# Side-chain chemistry at the surface of adenine phosphoribosyltransferase 1

How can a small helical protein complement a site where exposed backbone, charged side chains and hydrophobic patches lie side by side? Covering nonpolar surface is favorable, but each polar group buried along the way loses water and needs a new partner. Here the target is a plant adenine phosphoribosyltransferase 1, and the binder is a 94-residue minibinder. All structures are computer models, and all effects on binding are predicted from them rather than measured.

Target sequence: MASDGRVERIASSIRAIPNFPKPGILFQDITTLLLDPQAFRDTTDLFVERYKDKDITVVAGVEARGFIFGPPIALAIGAKFVPIRKPKKLPGEVISEEYSLEYGTDKIEMHVGAVQPNDRVLIVDDLIATGGTLCAAAKLIERVGAKVVECACVIELPELKGRDKLGDMPVFVLVQADESV

Starting binder, the initial running best: GLYNALGQILPEKDIDPKLKKQLMDAAEKFDNIYLEFREIGGEKVLKIAKEYKDKFRKLVDDALESERPDVLKALIKAMRKVVKEARKKVNKFQ

Structure prediction before any mutation:
Amino acid sequence: MASDGRVERIASSIRAIPNFPKPGILFQDITTLLLDPQAFRDTTDLFVERYKDKDITVVAGVEARGFIFGPPIALAIGAKFVPIRKPKKLPGEVISEEYSLEYGTDKIEMHVGAVQPNDRVLIVDDLIATGGTLCAAAKLIERVGAKVVECACVIELPELKGRDKLGDMPVFVLVQADESV
Amino acid sequence: GLYNALGQILPEKDIDPKLKKQLMDAAEKFDNIYLEFREIGGEKVLKIAKEYKDKFRKLVDDALESERPDVLKALIKAMRKVVKEARKKVNKFQ
């Protein structure tokens, strides 16, 4: 578990890009993971191994990069995939969860009926930063009577304390980002 | 710092590049002022610095959670105000 060589391979495949987008930043580029077919497969397999026996009926992917990892997991465990997006991006009828900001509001949306009462939902994103959109996604799913079993992400930025906004919600992360600058 | 946090997240957001630059510029200025507070040191000064950092972090967190231009423009104005106030305050201790 803690010494799984696949996790080490995944971590080593995430390239750090210096001075992007601006000087002094060491950007963690998760897209380099996608260019390594074995690392991409290992990432998918690790999530599938964790969730195949947890009765997941829906994988909800948070735009945009939850759309990369969510579908392979959903296919492998036999769950449906539901995209969660910002307003005006999904066609047809949507339900929304609004959240407050200092100077306004924002919201996230999913299709009406895509998640049903008593669904067991895995929320997938590539990154946990501040946790706000994951929190909103979880509230939206719970509002329709479904259960959020876990939030799963490839990488976390612990400095932003995204887990604090999620409360007691279970969170699984494959790789901790190095915050050293 | 808050500059690095924005730099990790903003590239993937569907936000006007000019707004991204303004957010990052404000955070960079704030991080530099925060370092000046820390160089001065002392319990009173560091408590004041923390109050400014907490206020600024809330604005950054909101910026990371929205793609709405009207919200982001208001946040940038608020961030710049905090930077101006913090700069004035740190200068009084120097």

## E65D and L75T

Binder Glu65, in helix 3, hydrogen-bonds to target Thr130 and the backbone of Gly132 and Thr133. Binder Leu75, in helix 4, rests against target Tyr103. With E65D and L75T, the binder is expected to bind more tightly, and both changes carry forward.

Asp65 keeps the Thr130 bond and trades those to Gly132 and Thr133 for a salt bridge with target Lys165, while Thr75 only grazes Tyr103. The shorter acid may fit better, but either change could be responsible.

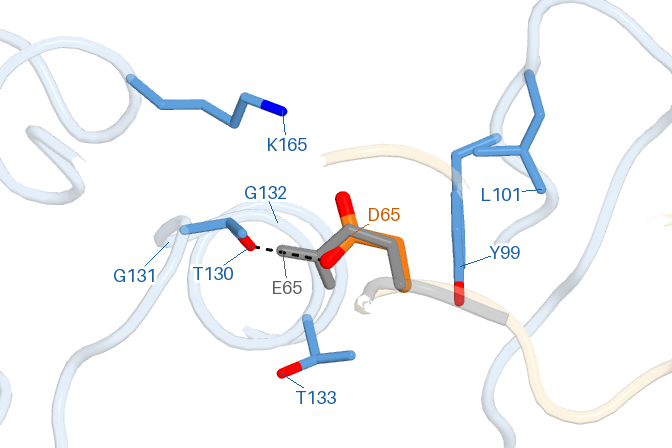
E65D near target Thr130, Gly132 and Lys165, with the old side chain gray, the new one orange and target residues blue. Dashes in these pictures mark polar contacts in a single prediction; a bond that most other predictions lack is treated as absent in the text.

## Y3F and E12Q

In helix 1, binder Tyr3 touches target Lys22 and Ile25 and hydrogen-bonds to the Pro23 backbone, while binder Glu12 pairs with target Arg65. Per the model, Y3F with E12Q probably leaves recognition of the target intact. The running best stays.

Phe3 keeps the packing without the hydrogen bond, and Gln12 replaces the salt bridge with a hydrogen bond. Neither the hydroxyl nor the charge appears essential.

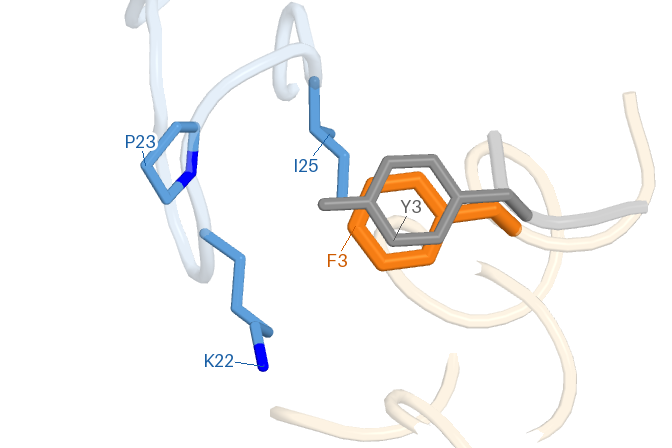
Y3F beside target Lys22, Pro23 and Ile25.

## M24E and L59I

Binder Met24, in helix 2, lies against target Lys22, and binder Leu59, in helix 3, against target Glu102 and Tyr103. Assessed for binding, this variant is predicted to hold the target far less strongly than the running best.

Glu24 forms a salt bridge with Lys22, while Ile59 loses touch with Glu102. The ion pair may not repay the cost of dehydrating it, or β-branched isoleucine may sit poorly in the helix.

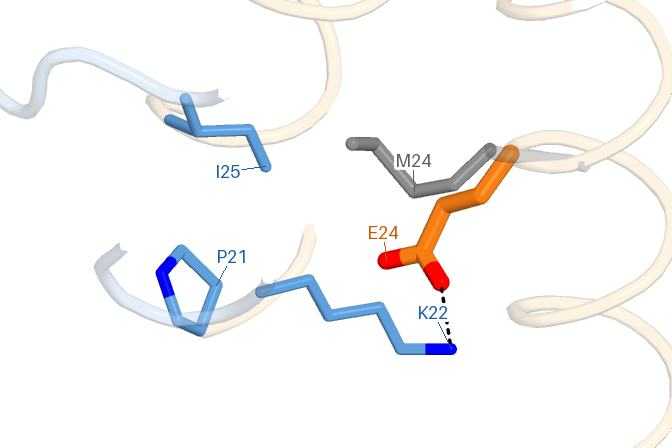
M24E with target Pro21, Lys22 and Ile25.

## L64F and D65N

In helix 3, binder Leu64 contacts target Thr130 and Leu160, and binder Asp65 engages target Thr130 and Lys165. With L64F and D65N, binding is expected to be weaker.

Phe64 additionally reaches target Ala129. Asn65 retains the Thr130 bond but cannot form the salt bridge, and binder Glu67 loses its links to target Lys89 and Asp106. Added bulk or lost charge could be unsettling the end of the helix.

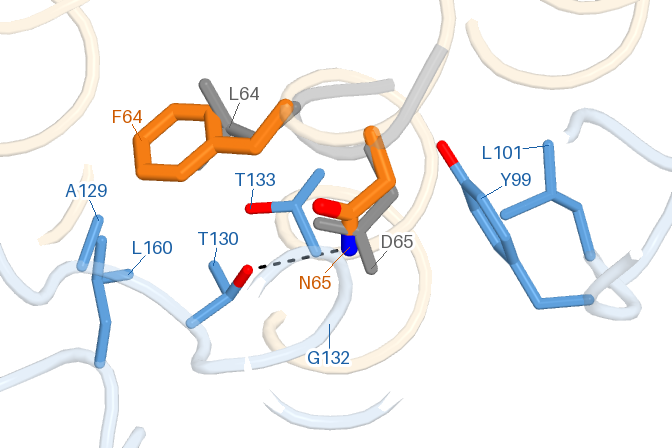
L64F and D65N among target Tyr99, Ala129, Thr130 and Leu160.

## D65Y

Tyrosine replaces binder Asp65, the partner of target Thr130 and Lys165. According to the model, D65Y probably impairs recognition of the target.

The ring spreads over target Tyr99, Leu101, Gly132, Thr133 and Ala136, and the residue bonds to the Gly132 backbone, but the Thr130 and Lys165 interactions disappear. Broader packing seems a poor substitute for a compact acid here.

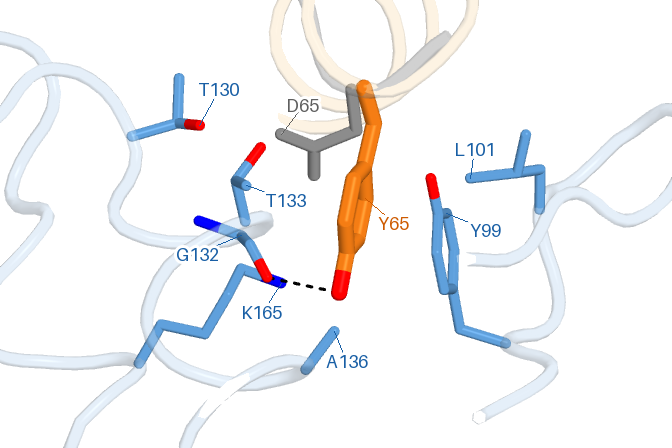
D65Y amid target Tyr99, Leu101, Thr130, Gly132 and Ala136.

## D61N

Binder Asp61, in helix 3, sits against target Thr130. The D61N variant is computed to bind more strongly than the running best and takes its place.

Asn61 keeps that contact and adds a hydrogen bond to the backbone of target Leu160. An amide can donate to a backbone carbonyl, as a carboxylate cannot, and costs less to bury. This probably explains the gain, which comes even though binder Asp65 loses its bridge to target Lys165.

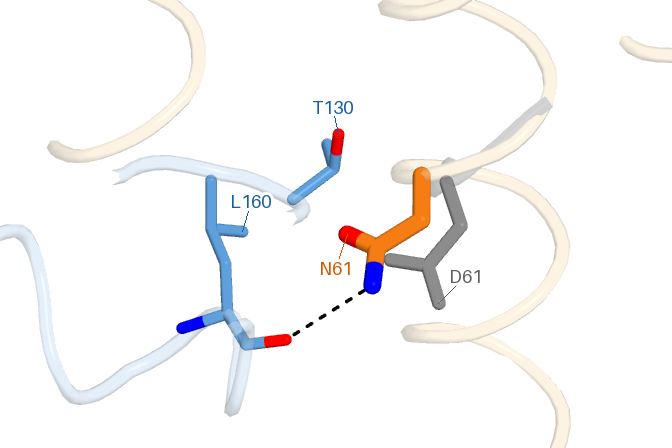
D61N with target Thr130 and Leu160.

## L59V and D65L

Binder Leu59 now only brushes target Glu102 and Tyr103, while binder Asp65 touches and hydrogen-bonds to target Thr130. With L59V and D65L, the binder is expected to bind much less tightly.

Val59 has no persistent contact with the target. Leu65 meets target Tyr99, Leu101 and Gly132 but offers Thr130 no hydrogen bond. Placing hydrocarbon beside these polar groups may be costly, though this variant alone cannot apportion the loss.

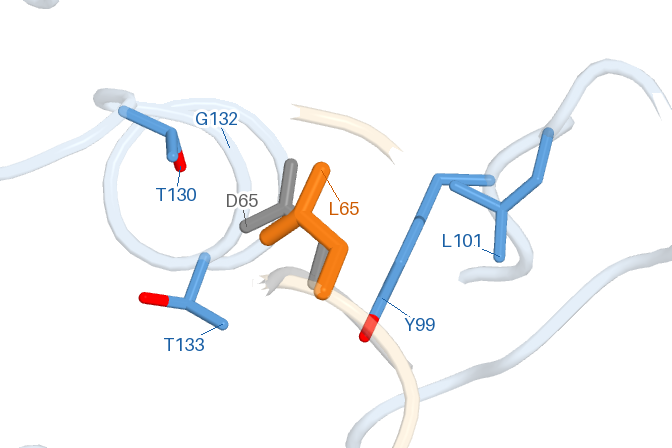
D65L near target Tyr99, Leu101, Thr130 and Gly132.

## S66T

Binder Ser66, in the loop after helix 3, hydrogen-bonds to target Asp106. The model suggests that S66T leaves recognition about the same, so the change is not adopted.

Thr66 preserves the bond and adds packing against target Leu101 and Asp106. Meanwhile, the backbone of binder Glu67 loses its bond to Asp106, so gains and losses may cancel.

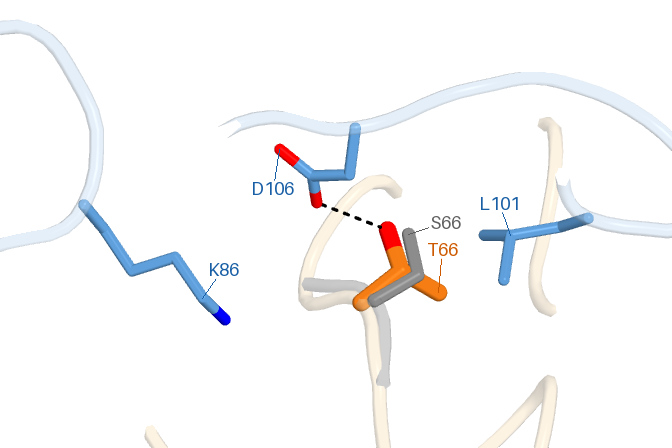
S66T beside target Lys86, Leu101 and Asp106.

## N4G and M24I

Binder Asn4, in helix 1, bonds to the backbone of target Leu26, and binder Met24 touches target Lys22 and Ile25. This variant is predicted to bind about as strongly as the running best, which is retained.

Gly4 loses the bond, and Ile24 keeps only the Lys22 contact. The lost interactions come and go in other variants too, which suggests that they contribute little.

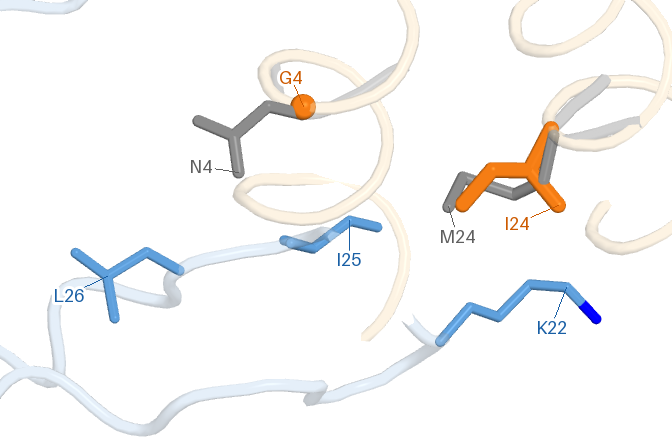
N4G and M24I with target Lys22, Ile25 and Leu26.

## R57I and L64F

Binder Arg57, in helix 3, bonds to the backbone of target Glu159 and lies along Leu160 and Lys161. Binder Leu64 touches target Thr130. With R57I and L64F, far weaker binding is expected.

Ile57 keeps the packing and removes a positive charge near Lys161, but forfeits the hydrogen bond. Phe64 gains no new partner. Both changes are suspects, especially as L64F also appears in an earlier unfavorable pair.

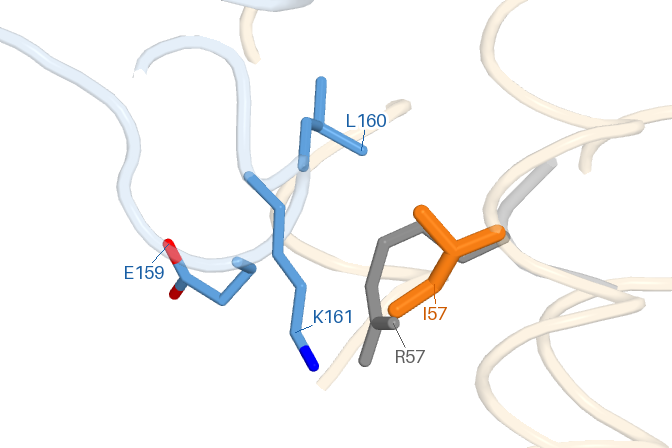
R57I alongside target Glu159, Leu160 and Lys161.

## R57W

Tryptophan replaces binder Arg57 against the target loop from Glu159 to Lys161. Per the model, R57W probably impairs recognition.

Trp57 keeps both the packing and the backbone bond, so its own contacts do not explain the result. Nearby, binder Asn61 loses its bond to target Leu160, hinting that a rigid ring disturbs neighbors that a flexible arginine accommodates.

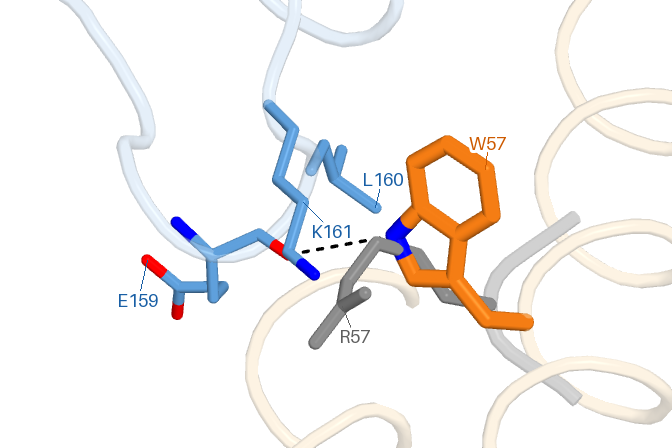
R57W beside target Glu159, Leu160 and Lys161.

## G1R and A5R

At the binder's N terminus, Gly1 skims target Glu159, and binder Ala5, in helix 1, nestles against target Leu160. The double-arginine variant is computed to bind far less strongly than the running best.

Arg1 remains peripheral, while Arg5 gains a salt bridge and a hydrogen bond with Glu159. However, binder Asn4 and Gln8 both lose their bonds to the backbone of target Leu26. A long side chain at position 5 may push helix 1 out of place.

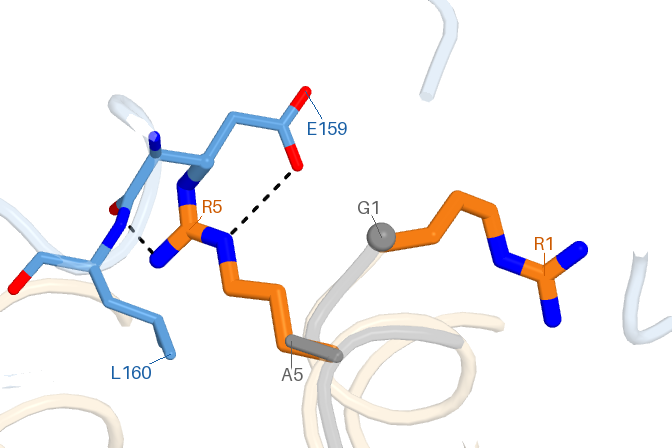
G1R and A5R near target Glu159 and Leu160.

## D65E and A74K

Binder Asp65 bonds to target Thr130, and binder Ala74, in helix 4, touches target Tyr103. With D65E and A74K, the binder is expected to bind less tightly.

Lys74 still meets Tyr103. Glu65 keeps Thr130 and adds target Lys86, Gly132 and Lys165, so the contacts offer no clear cause. As in the first variant, the design with aspartate fares better, perhaps because the longer glutamate is harder to accommodate, but neither comparison isolates it.

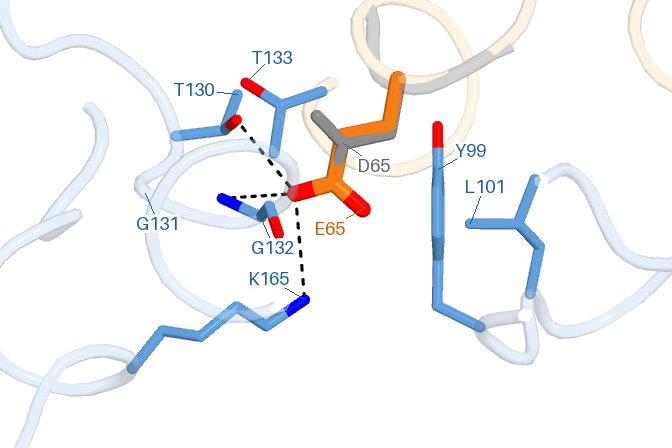
D65E among target Tyr99, Thr130, Gly132 and Lys165.

## L59V

Valine replaces binder Leu59, which lightly touches target Glu102 and Tyr103. In the model, L59V alone probably weakens recognition.

Val59 makes no lasting target contact. So little is lost that the cause may be indirect: valine, like isoleucine, is β-branched and suits a helix less well than leucine. The drop is smaller than with L59V and D65L together, implying that D65L adds its own penalty.

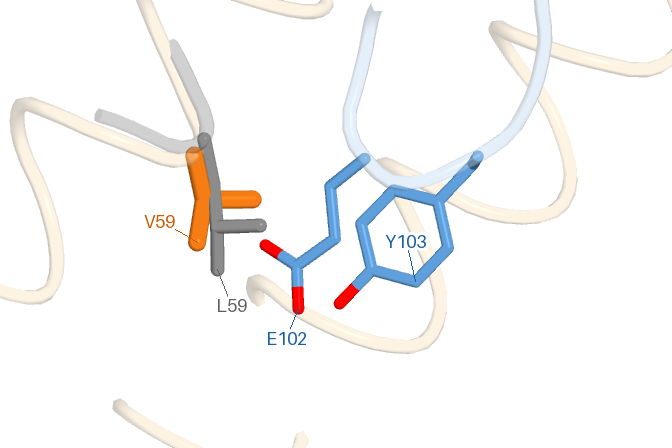
L59V with target Glu102 and Tyr103.

## Q8M and K13G

Binder Gln8, in helix 1, bonds to the backbone of target Leu26 and Gln28 and contacts Phe27 and Leu157. Binder Lys13, in the following loop, lies near the like-charged target Lys86. This variant is predicted to bind far less strongly than the running best.

Met8 touches Gln28 and Leu157 without the backbone bonds, and Gly13 has no stable partner. Losing the amide is a plausible cause, although glycine may also loosen the loop.

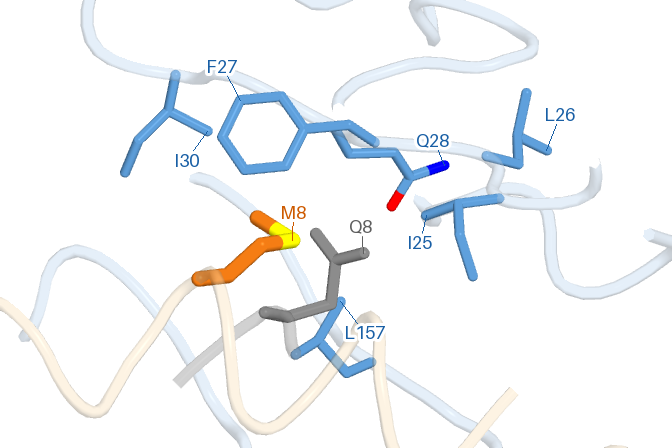
Q8M amid target Leu26, Phe27, Gln28 and Leu157.

## S66T and A74K

Binder Ser66 bonds to target Asp106, and binder Ala74 lies against target Tyr103. With S66T and A74K, the binder is expected to bind more tightly, and both changes are kept.

Thr66 again adds contact with target Leu101, Lys74 rests on Tyr103, and binder Leu2 and Lys53 pick up target Glu159. Because S66T alone is neutral, Lys74 probably contributes, at least in this pairing, perhaps by laying its long chain across the aromatic ring. If so, D65E may have masked that benefit earlier.

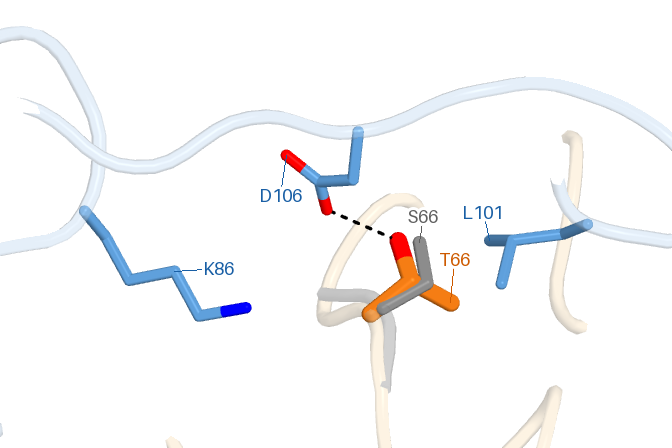
S66T with target Lys86, Leu101 and Asp106.

## The final design

The overall best combines D61N, E65D, S66T, A74K and L75T. It is predicted to bind far better than the starting design, with a confidently modelled interface.

Final sequence: GLYNALGQILPEKDIDPKLKKQLMDAAEKFDNIYLEFREIGGEKVLKIAKEYKDKFRKLVNDALDTERPDVLKKTIKAMRKVVKEARKKVNKFQ

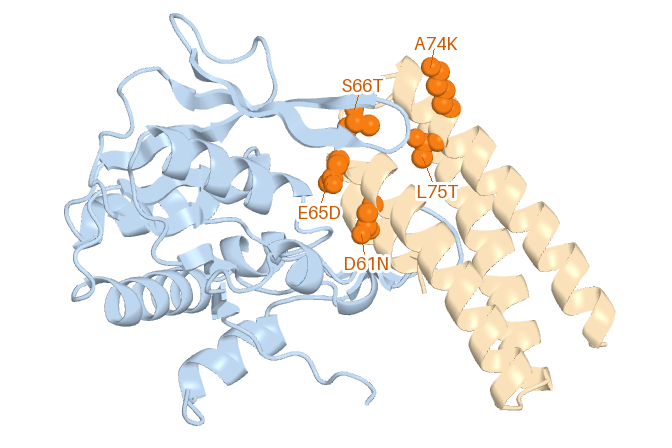
The final complex, with the target pale blue, the binder pale orange and side chains that differ from the start as orange spheres.

## What this target wants from a binder

On binder helix 3, the predictions favor compact polar side chains around target Thr130: a neutral amide at 61, which also reaches the Leu160 backbone, and aspartate at 65. They prefer arginine to tryptophan at 57 and leucine to valine at 59. Beyond that helix, they favor threonine at 66 together with lysine at 74, facing target Asp106 and Tyr103 respectively.

Paired changes give less direct support for a small residue at binder position 5, a backbone-bonding glutamine at 8 and leucine at 64. Positions 3, 4 and 12 appear more tolerant, and 24 seems to accept isoleucine.

The predictions argue against bulky or hydrophobic replacements at 65, β-branching at 59 and probably crowding at 5. They also caution against treating a new salt bridge or broader packing as a gain in itself, since several variants acquire these and still lose predicted affinity.